Designing a minibinder for an NTF2 domain-containing protein

The target is an NTF2 domain-containing protein from the fungus Postia placenta. Its binding site consists mostly of beta strands, bordered by helices and loops.

Target sequence: MSEPLRPVVLTLTAWMEDRLKAIYSATTAAAFDEAFDAFLAKHAHITVNGKQLSREHYKQHLRKEKNDELSAKVTISDTVEVPANSAKPSNAGNVGVFFTAAITNHLIKTSNVNSSLNVMYVVSSGVFRNGTY

Starting binder, 91 residues: GRVVYVWILEMPPGMSSEEIAARFRRQYDEMLVAIPENVPPEESEPFLEALEEMRAFLDELMEEDPEDPEEVLRRASEFLRSARERRRRRR

Predicted starting complex, target first:
């Protein structure tokens, strides 16, 4: 028998969808922190509804929104992916995602929050104004 | 790899079509300023072009005067799906 094939590097879109689902479906603080920290760079720039938040404030924003201990179901409506370099599509780029989070709180109400998310992704953090290496 | 910039709009129930559109417009306007300041033009231009297309589509949609906020979201999502399908089919 051949060994199982290793997964090919995910597209930026597939990686992002996986990260979003991991964050929203987390049912413990540890799982949430792990998923969140795997998503955002240490010094990420974050704007939520037009307001800049620190990384920690955004983490707490999401915990409040998903009601900490409950799993929220994410449905991805659509995505757009624009690699920075088409020859190296997994290195850096931008991904836009429309998704819905179905959030249930106190077991008596489910709310759907629709989100338009746009991110800038890099393989190694810290690619900024001076360009790449 | 990891995400270094996030722009997210959350649209809970109860928002009007006009408020949803205004939030999209503000987000795209902010990105169109921030991205060129932080990314070389050669790496950012395709994404900036996609943002302009989304903004133009949204402007056209709002000229139809949609009353239902969910319709605005649905149409925006369908626009993305259509663009992805066109790129996938290669002509």
């Amino acid at each position: 028998m051949s060994e199982p094939l290793r997964p090919v590097v995910l597209t930026l879109t597939a990686w992002m969808e996986d990260r979003l689902k991991a964050i929203y479906s987390a049912t413990t603080a540890a799982a949430f922190d792990e998923a969140f920290d795997a998503f955002l760079a240490k010094h990420a720039h974050i704007t939520v509804n037009g307001k800049q938040l620190s990384r920690e404030h955004y983490k707490q924003h999401l915990r409040k929104e998903k009601n900490d201990e409950l799993s929220a179901k994410v449905t991805i409506s659509d995505t757009v992916e624009v690699p920075a370099n088409s020859a190296k599509p997994s290195n850096a780029g931008n991904v836009g995602v429309f998704f819905t989070a179905a959030i249930t709180n106190h077991l008596i109400k489910t709310s759907n929050v629709n989100s338009s998310l746009n991110v800038m992704y890099v393989v190694s953090s810290g690619v900024f104004r001076n360009g790449t290496y | 790899g990891r995400v270094v910039y996030v722009w997210i709009l959350e649209m809970p129930p109860g928002m009007s079509s006009e408020e949803i559109a205004a939030r999209f417009r503000r987000q795209y306007d902010e990105m169109l300023v921030a991205i060129p300041e932080n990314v070389p033009p050669e790496e950012s231009e395709p994404f900036l072009e996609a943002l302009e297309e989304m903004r133009a589509f949204l402007d056209e949609l709002m000229e139809e005067d949609p009353e239902d906020p969910e319709e605005v979201l649905r149409r925006a999502s369908e626009f993305l799906r259509s663009a992805r399908e066109r790129r996938r089919r290669r002509r």

The binder's single strand pairs with target segments around His45 and Asn118, while its three helices lie against the target's sheet. All structures and binding outcomes here are computed, and none has been measured. Each variant is built on and compared with the current lead, initially the starting binder.

1. Is the predicted effect of E10M, M31F and P46G on affinity positive, negative or null? Strongly negative. In the lead, the strand's Glu10 hydrogen-bonds to target His61, Met31 in helix 1 meets target Asn118, and Pro46 in helix 2 meets target Val82. The variant cannot be placed reliably on the target, so its contacts offer no explanation, and no single change can be blamed.

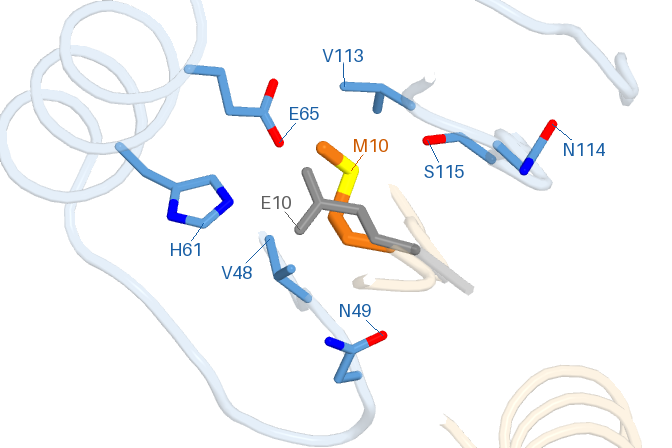
E10M near target Asn49, His61 and Glu65, with the old side chain gray, the new one orange and target residues blue. Dashes in these pictures mark polar contacts in a single prediction; the text goes by what most predictions agree on, which may be fewer bonds.

2. Would the G1S variant be expected to outcompete the current lead? Plausibly not; they look evenly matched. The binder's terminal glycine only grazes the target, whereas serine hydrogen-bonds to target Ser124. Binder Arg2 and Val3 lose some packing, which may cancel that gain. Glycine stays.

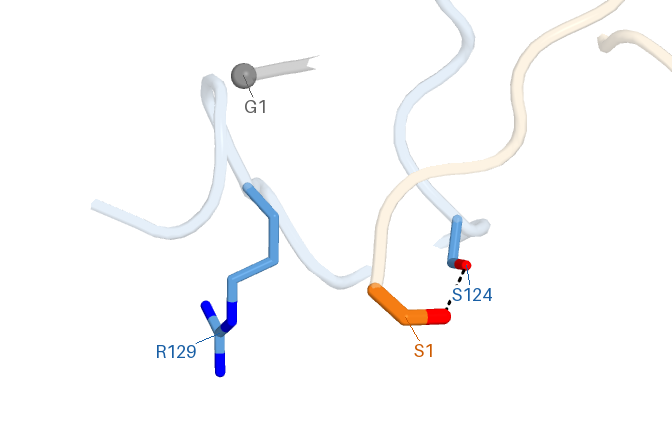
G1S near target Ser124 and Arg129, with the old binder laid onto the new pose.

3. Does V4I make a better or a worse predicted binder? Neither; it stays comparable. At this strand position, both residues form backbone bonds with target His45 and Met120 and rest against target Met120 and Val122. The extra carbon seems to add little, and valine stays.

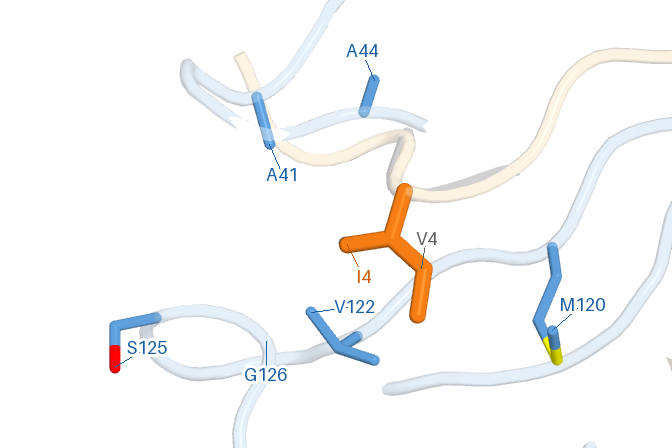
V4I beside target Met120 and Val122.

4. Are V3E, V4I and W7F bad news for binding? Yes, predicted binding suffers. All three lie in the strand. Binder Val3 nestles among target Trp15, Phe39, Leu40 and Val119, whereas glutamate makes only a backbone bond to target Val122. Binder Ile4 now leans on target Tyr121, and Phe7 lacks tryptophan's contact with target Thr47. A charge in a hydrophobic pocket is a likely cause, though it is not tested alone.

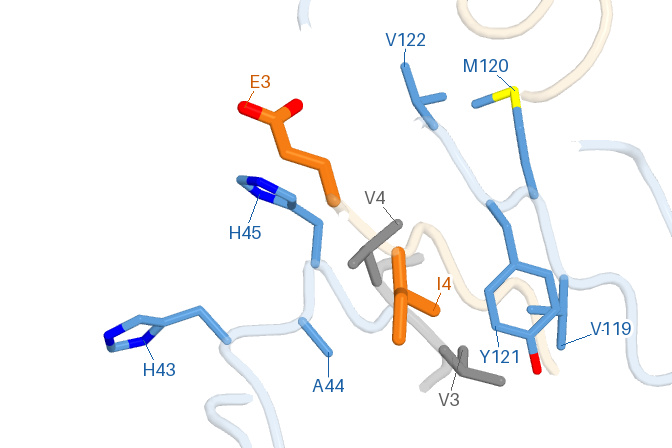
V4I and V3E near target His45, Val119, Tyr121 and Val122.

5. Would A50Q compromise the binder's hold on the target? Unlikely; the hold is predicted to tighten. In helix 2, alanine just brushes target Val82, and the longer glutamine also brushes target Val80. Nearby, binder Phe47 gains contact with target Asn118. The helix may sit more snugly against the sheet, although such light contacts are thin evidence. This variant becomes the current lead.

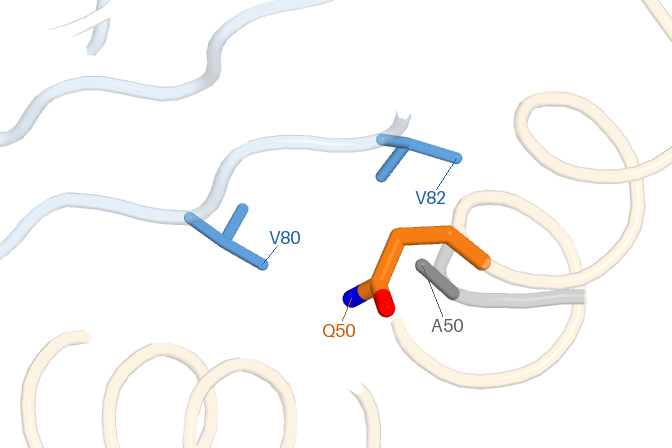
A50Q beside target Val80 and Val82.

6. Do V6I, F47S and L80Y have a positive, negative or null effect on computed affinity? Negative. The strand's Ile6 adds contact with target Phe39, but in helix 2, the small Ser47 gives up phenylalanine's packing against target Asn94 and Asn118. In helix 3, Leu80 touches target Asp78, Thr79, Val80 and Phe98, while tyrosine keeps only Phe98. The binder also moves, perhaps because its helices lose support.

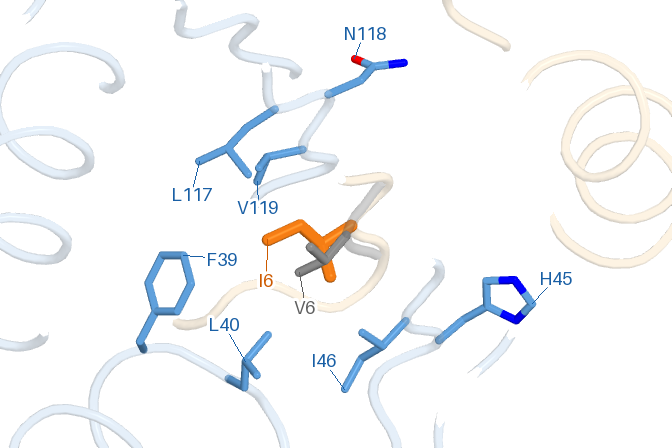
V6I near target Phe39, Leu40 and Ile46.

7. Would a variant with L9D and N38Q outcompete the current lead? Yes, the prediction is that it would. The strand's Asp9 keeps leucine's backbone bond to target Ser116. In helix 1, Gln38 just reaches target Phe128, where asparagine has no stable partner. Binder Ile8 also gains contact with target Tyr58. These small differences do not clearly explain the result or single out either change, and both carry forward.

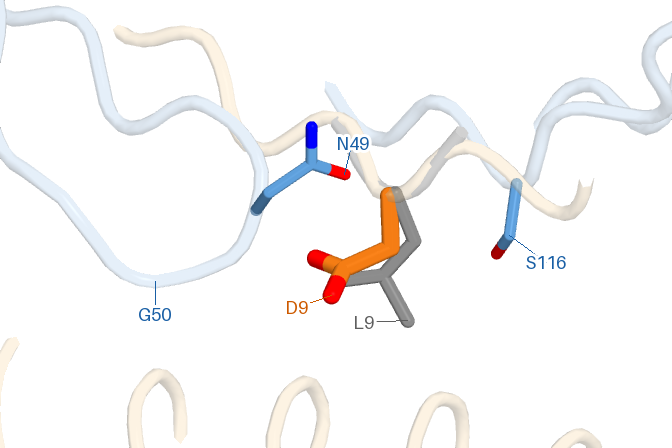
L9D near target Asn49, Gly50 and Ser116.

8. Is the binder predicted to be better or worse with Y5F? Neither; the two are comparable. Either ring at this strand position lies against target His45 and Met120, and the backbone bond to Met120 persists. The hydroxyl appears dispensable, but the lead keeps tyrosine.

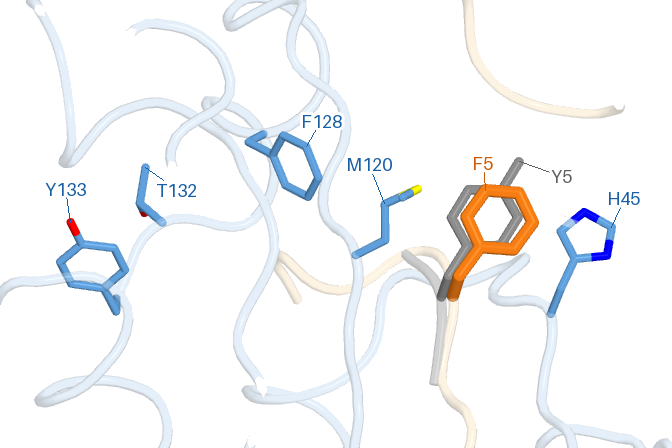
Y5F near target His45, Met120 and Phe128.

9. Does I8D spell trouble for binding? Yes, modelled binding weakens. The strand's Ile8 fills a largely hydrophobic site formed by target Val48, Tyr58, Phe99, Ser115 and Leu117. Aspartate preserves the backbone pairing and hydrogen-bonds to Ser115, but retains packing only with Leu117, and the binder settles differently. In this lead, the polar bond apparently fails to repay the lost packing.

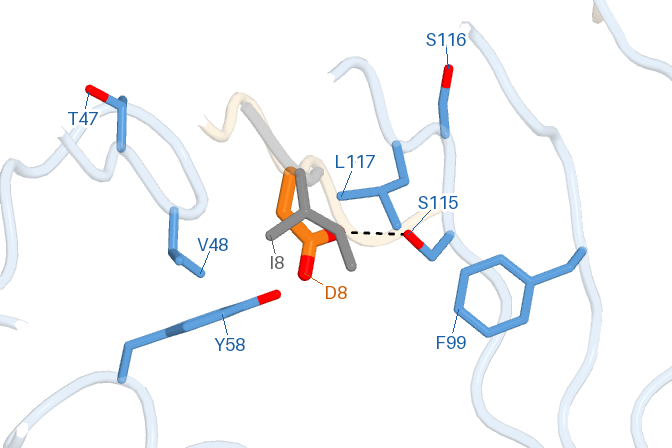
I8D among target Val48, Tyr58, Phe99, Ser115 and Leu117.

10. Would G1S, I8D and L80I loosen the binder's hold? Yes, they are expected to. Binder Ser1, like glycine, only skims the target. Binder Asp8 hydrogen-bonds to target Tyr58 and Ser115 but again sheds most of isoleucine's packing. In helix 3, Ile80 loses leucine's contacts with target Asp78, Thr79 and Val80. The binder shifts, and lost packing at either position could contribute.

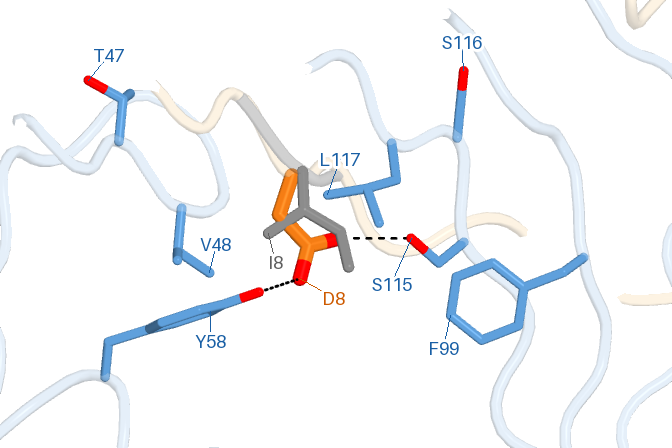
I8D near target Tyr58, Ser115 and Leu117.

11. Is the effect of W7F, I8D and Q50Y on predicted affinity positive, negative or null? Positive. On the strand, Trp7 touches target Thr47 and Met120, while the smaller phenylalanine touches target His45 and Thr47. Binder Asp8 again trades packing for a bond to target Ser115. In helix 2, Tyr50 rests on target Val80, where glutamine meets target Val82. Since I8D alone does worse, one or both new rings may offset or accommodate it. All three changes enter the current lead.

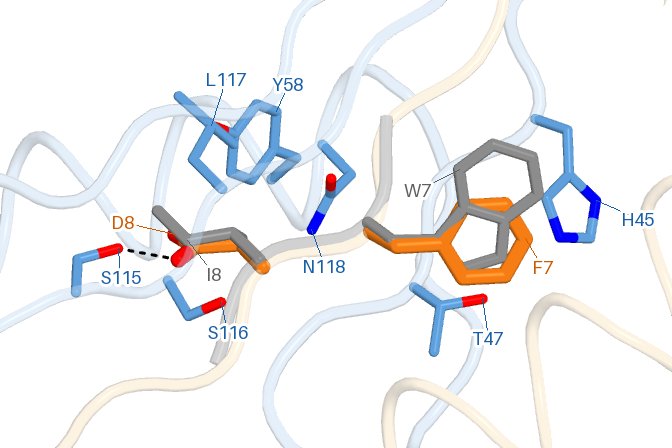
I8D and W7F near target His45, Thr47, Ser115 and Leu117.

12. Would a variant with R2M, Y50W and L73R beat the current lead to the target? No, it is predicted to lose by a wide margin. In the lead, the strand's Arg2 bonds to the backbone of target Asp37 and lies along target Ala38 to Ala41. Binder Tyr50 meets target Val80, and Leu73 in helix 3 has no lasting target contact. No dependable bound arrangement emerges for the variant. Losing arginine's hydrogen bond, enlarging the ring or adding charge to the helix could each matter.

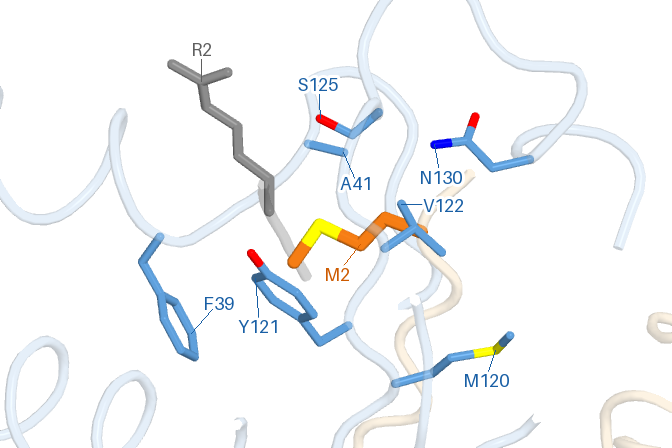
R2M near target Phe39, Ala41 and Val122, with the variant laid onto the earlier design's pose.

13. Does F47L turn this into a better or a worse binder? A far worse one, by prediction. From helix 2, Phe47 spans target Val82, Asn94 and Asn118. With leucine, the binder's position becomes too uncertain to assign contacts. Leucine is also hydrophobic, so this single change suggests that the ring's size and flat shape matter.

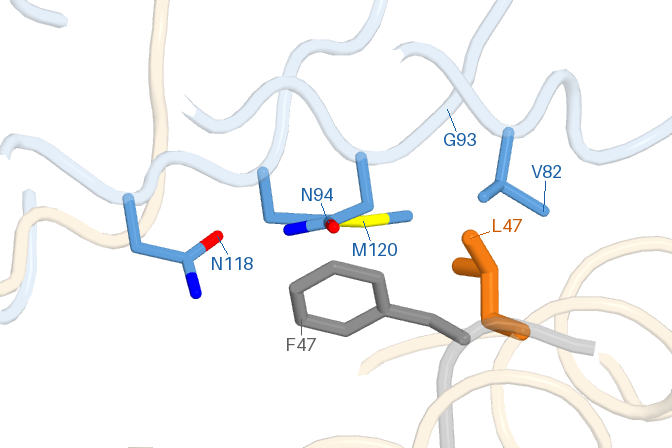
F47L near target Val82, Asn94 and Asn118.

14. Are Y5F and D9V bad news for binding? No, the computed news is neutral. Binder Phe5 still lies against target His45 and Met120, though it loses tyrosine's hydrogen bond to target Asn94 and contact with target Val119. Binder Val9 keeps aspartate's backbone bond to target Ser116, as leucine does earlier, so this strand position seems to act mainly through its backbone. Neither change is kept.

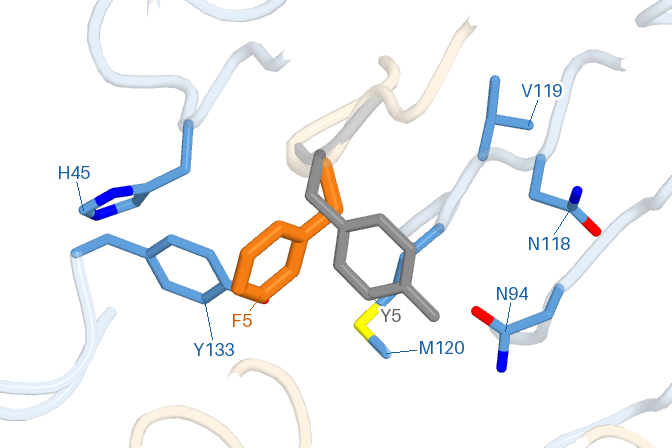
Y5F near target His45, Asn94 and Met120.

15. Would V4I and F47L compromise the hold on the target? Yes, severely, according to the prediction. In the lead, the strand's Val4 meets target Met120 and Val122, and Phe47 braces helix 2 against the sheet. The variant has no trustworthy placement. Because V4I alone is neutral in an earlier lead and F47L alone is very damaging, losing the ring is the probable cause.

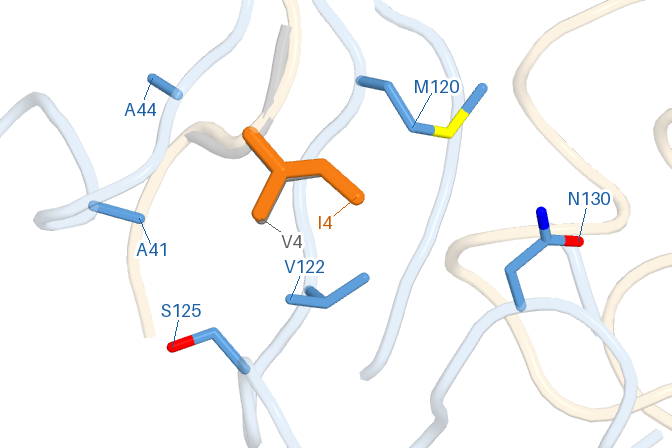
V4I near target Ala44, Met120 and Val122.

16. Is the modelled effect of S77K on affinity positive, negative or null? Negative. Binder Ser77, in helix 3, hydrogen-bonds to target Asp78 and touches target Phe98. Lysine lies against Phe98 and the target's own Ser77, but loses the hydrogen bond and forms no salt bridge with Asp78. A short hydroxyl seems to fit here better than a long, flexible positive side chain.

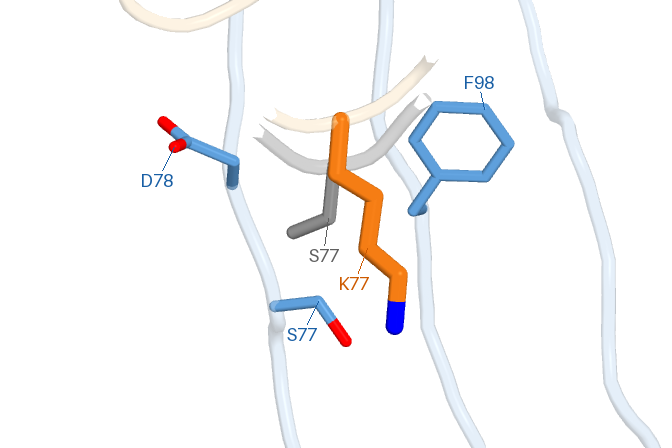
S77K beside target Ser77, Asp78 and Phe98.

17. Do V3E, M11I and S77K spell trouble for binding? Yes, predicted binding falls. Binder Glu3 again abandons the hydrophobic pocket around target Trp15 and Phe39, and binder Lys77 again loses serine's bond to target Asp78. At the strand's end, Ile11 keeps methionine's backbone bond to target Asn114. S77K is harmful alone and V3E may contribute, while the effect of M11I is unresolved.

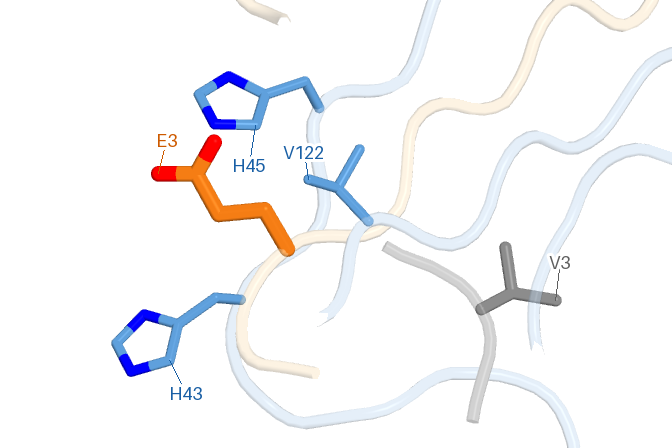
V3E near target His43, His45 and Val122, with the old binder laid onto the new pose.

The best design overall is variant 11, which is predicted to bind far better than the starting binder. It differs from the start by W7F, I8D, L9D, N38Q and A50Y, the last by way of glutamine.

Final sequence: GRVVYVFDDEMPPGMSSEEIAARFRRQYDEMLVAIPEQVPPEESEPFLEYLEEMRAFLDELMEEDPEDPEEVLRRASEFLRSARERRRRRR

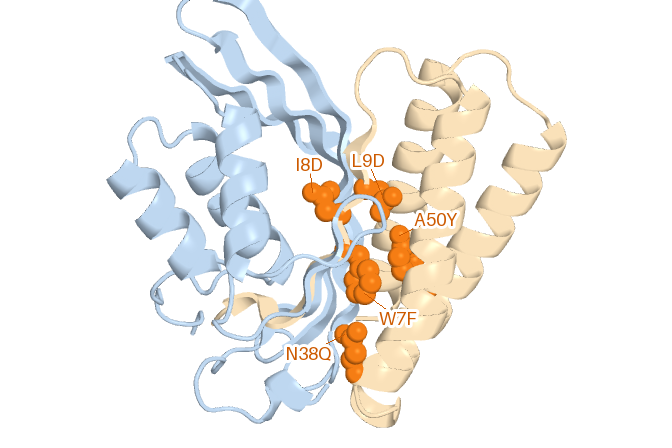
The whole final complex, with the target pale blue, the binder pale orange and the side chains that differ from the start as orange spheres.

For this target, the predictions favor a binder whose residues 2 to 11 form a strand paired backbone to backbone with the target. They favor a small hydrophobic side chain at binder position 3, facing target Trp15 and Phe39. Binder position 4 accepts valine or isoleucine, position 5 tyrosine or phenylalanine, and position 9 a charged or nonpolar residue. At position 8, isoleucine beats aspartate in a direct comparison, and aspartate appears in an improved variant only alongside binder Phe7 and Tyr50.

On the binder's helices, the clearest predicted preference is for an aromatic ring at position 47, against target Val82, Asn94 and Asn118. The predictions also favor glutamine or tyrosine at position 50, within reach of target Val80 or Val82, and a short hydrogen-bonding side chain at position 77, beside target Asp78. They argue against shrinking binder Phe47 or putting lysine at position 77. With less certainty, since the evidence comes from combined changes, they also argue against glutamate at position 3 and against replacing binder Leu80.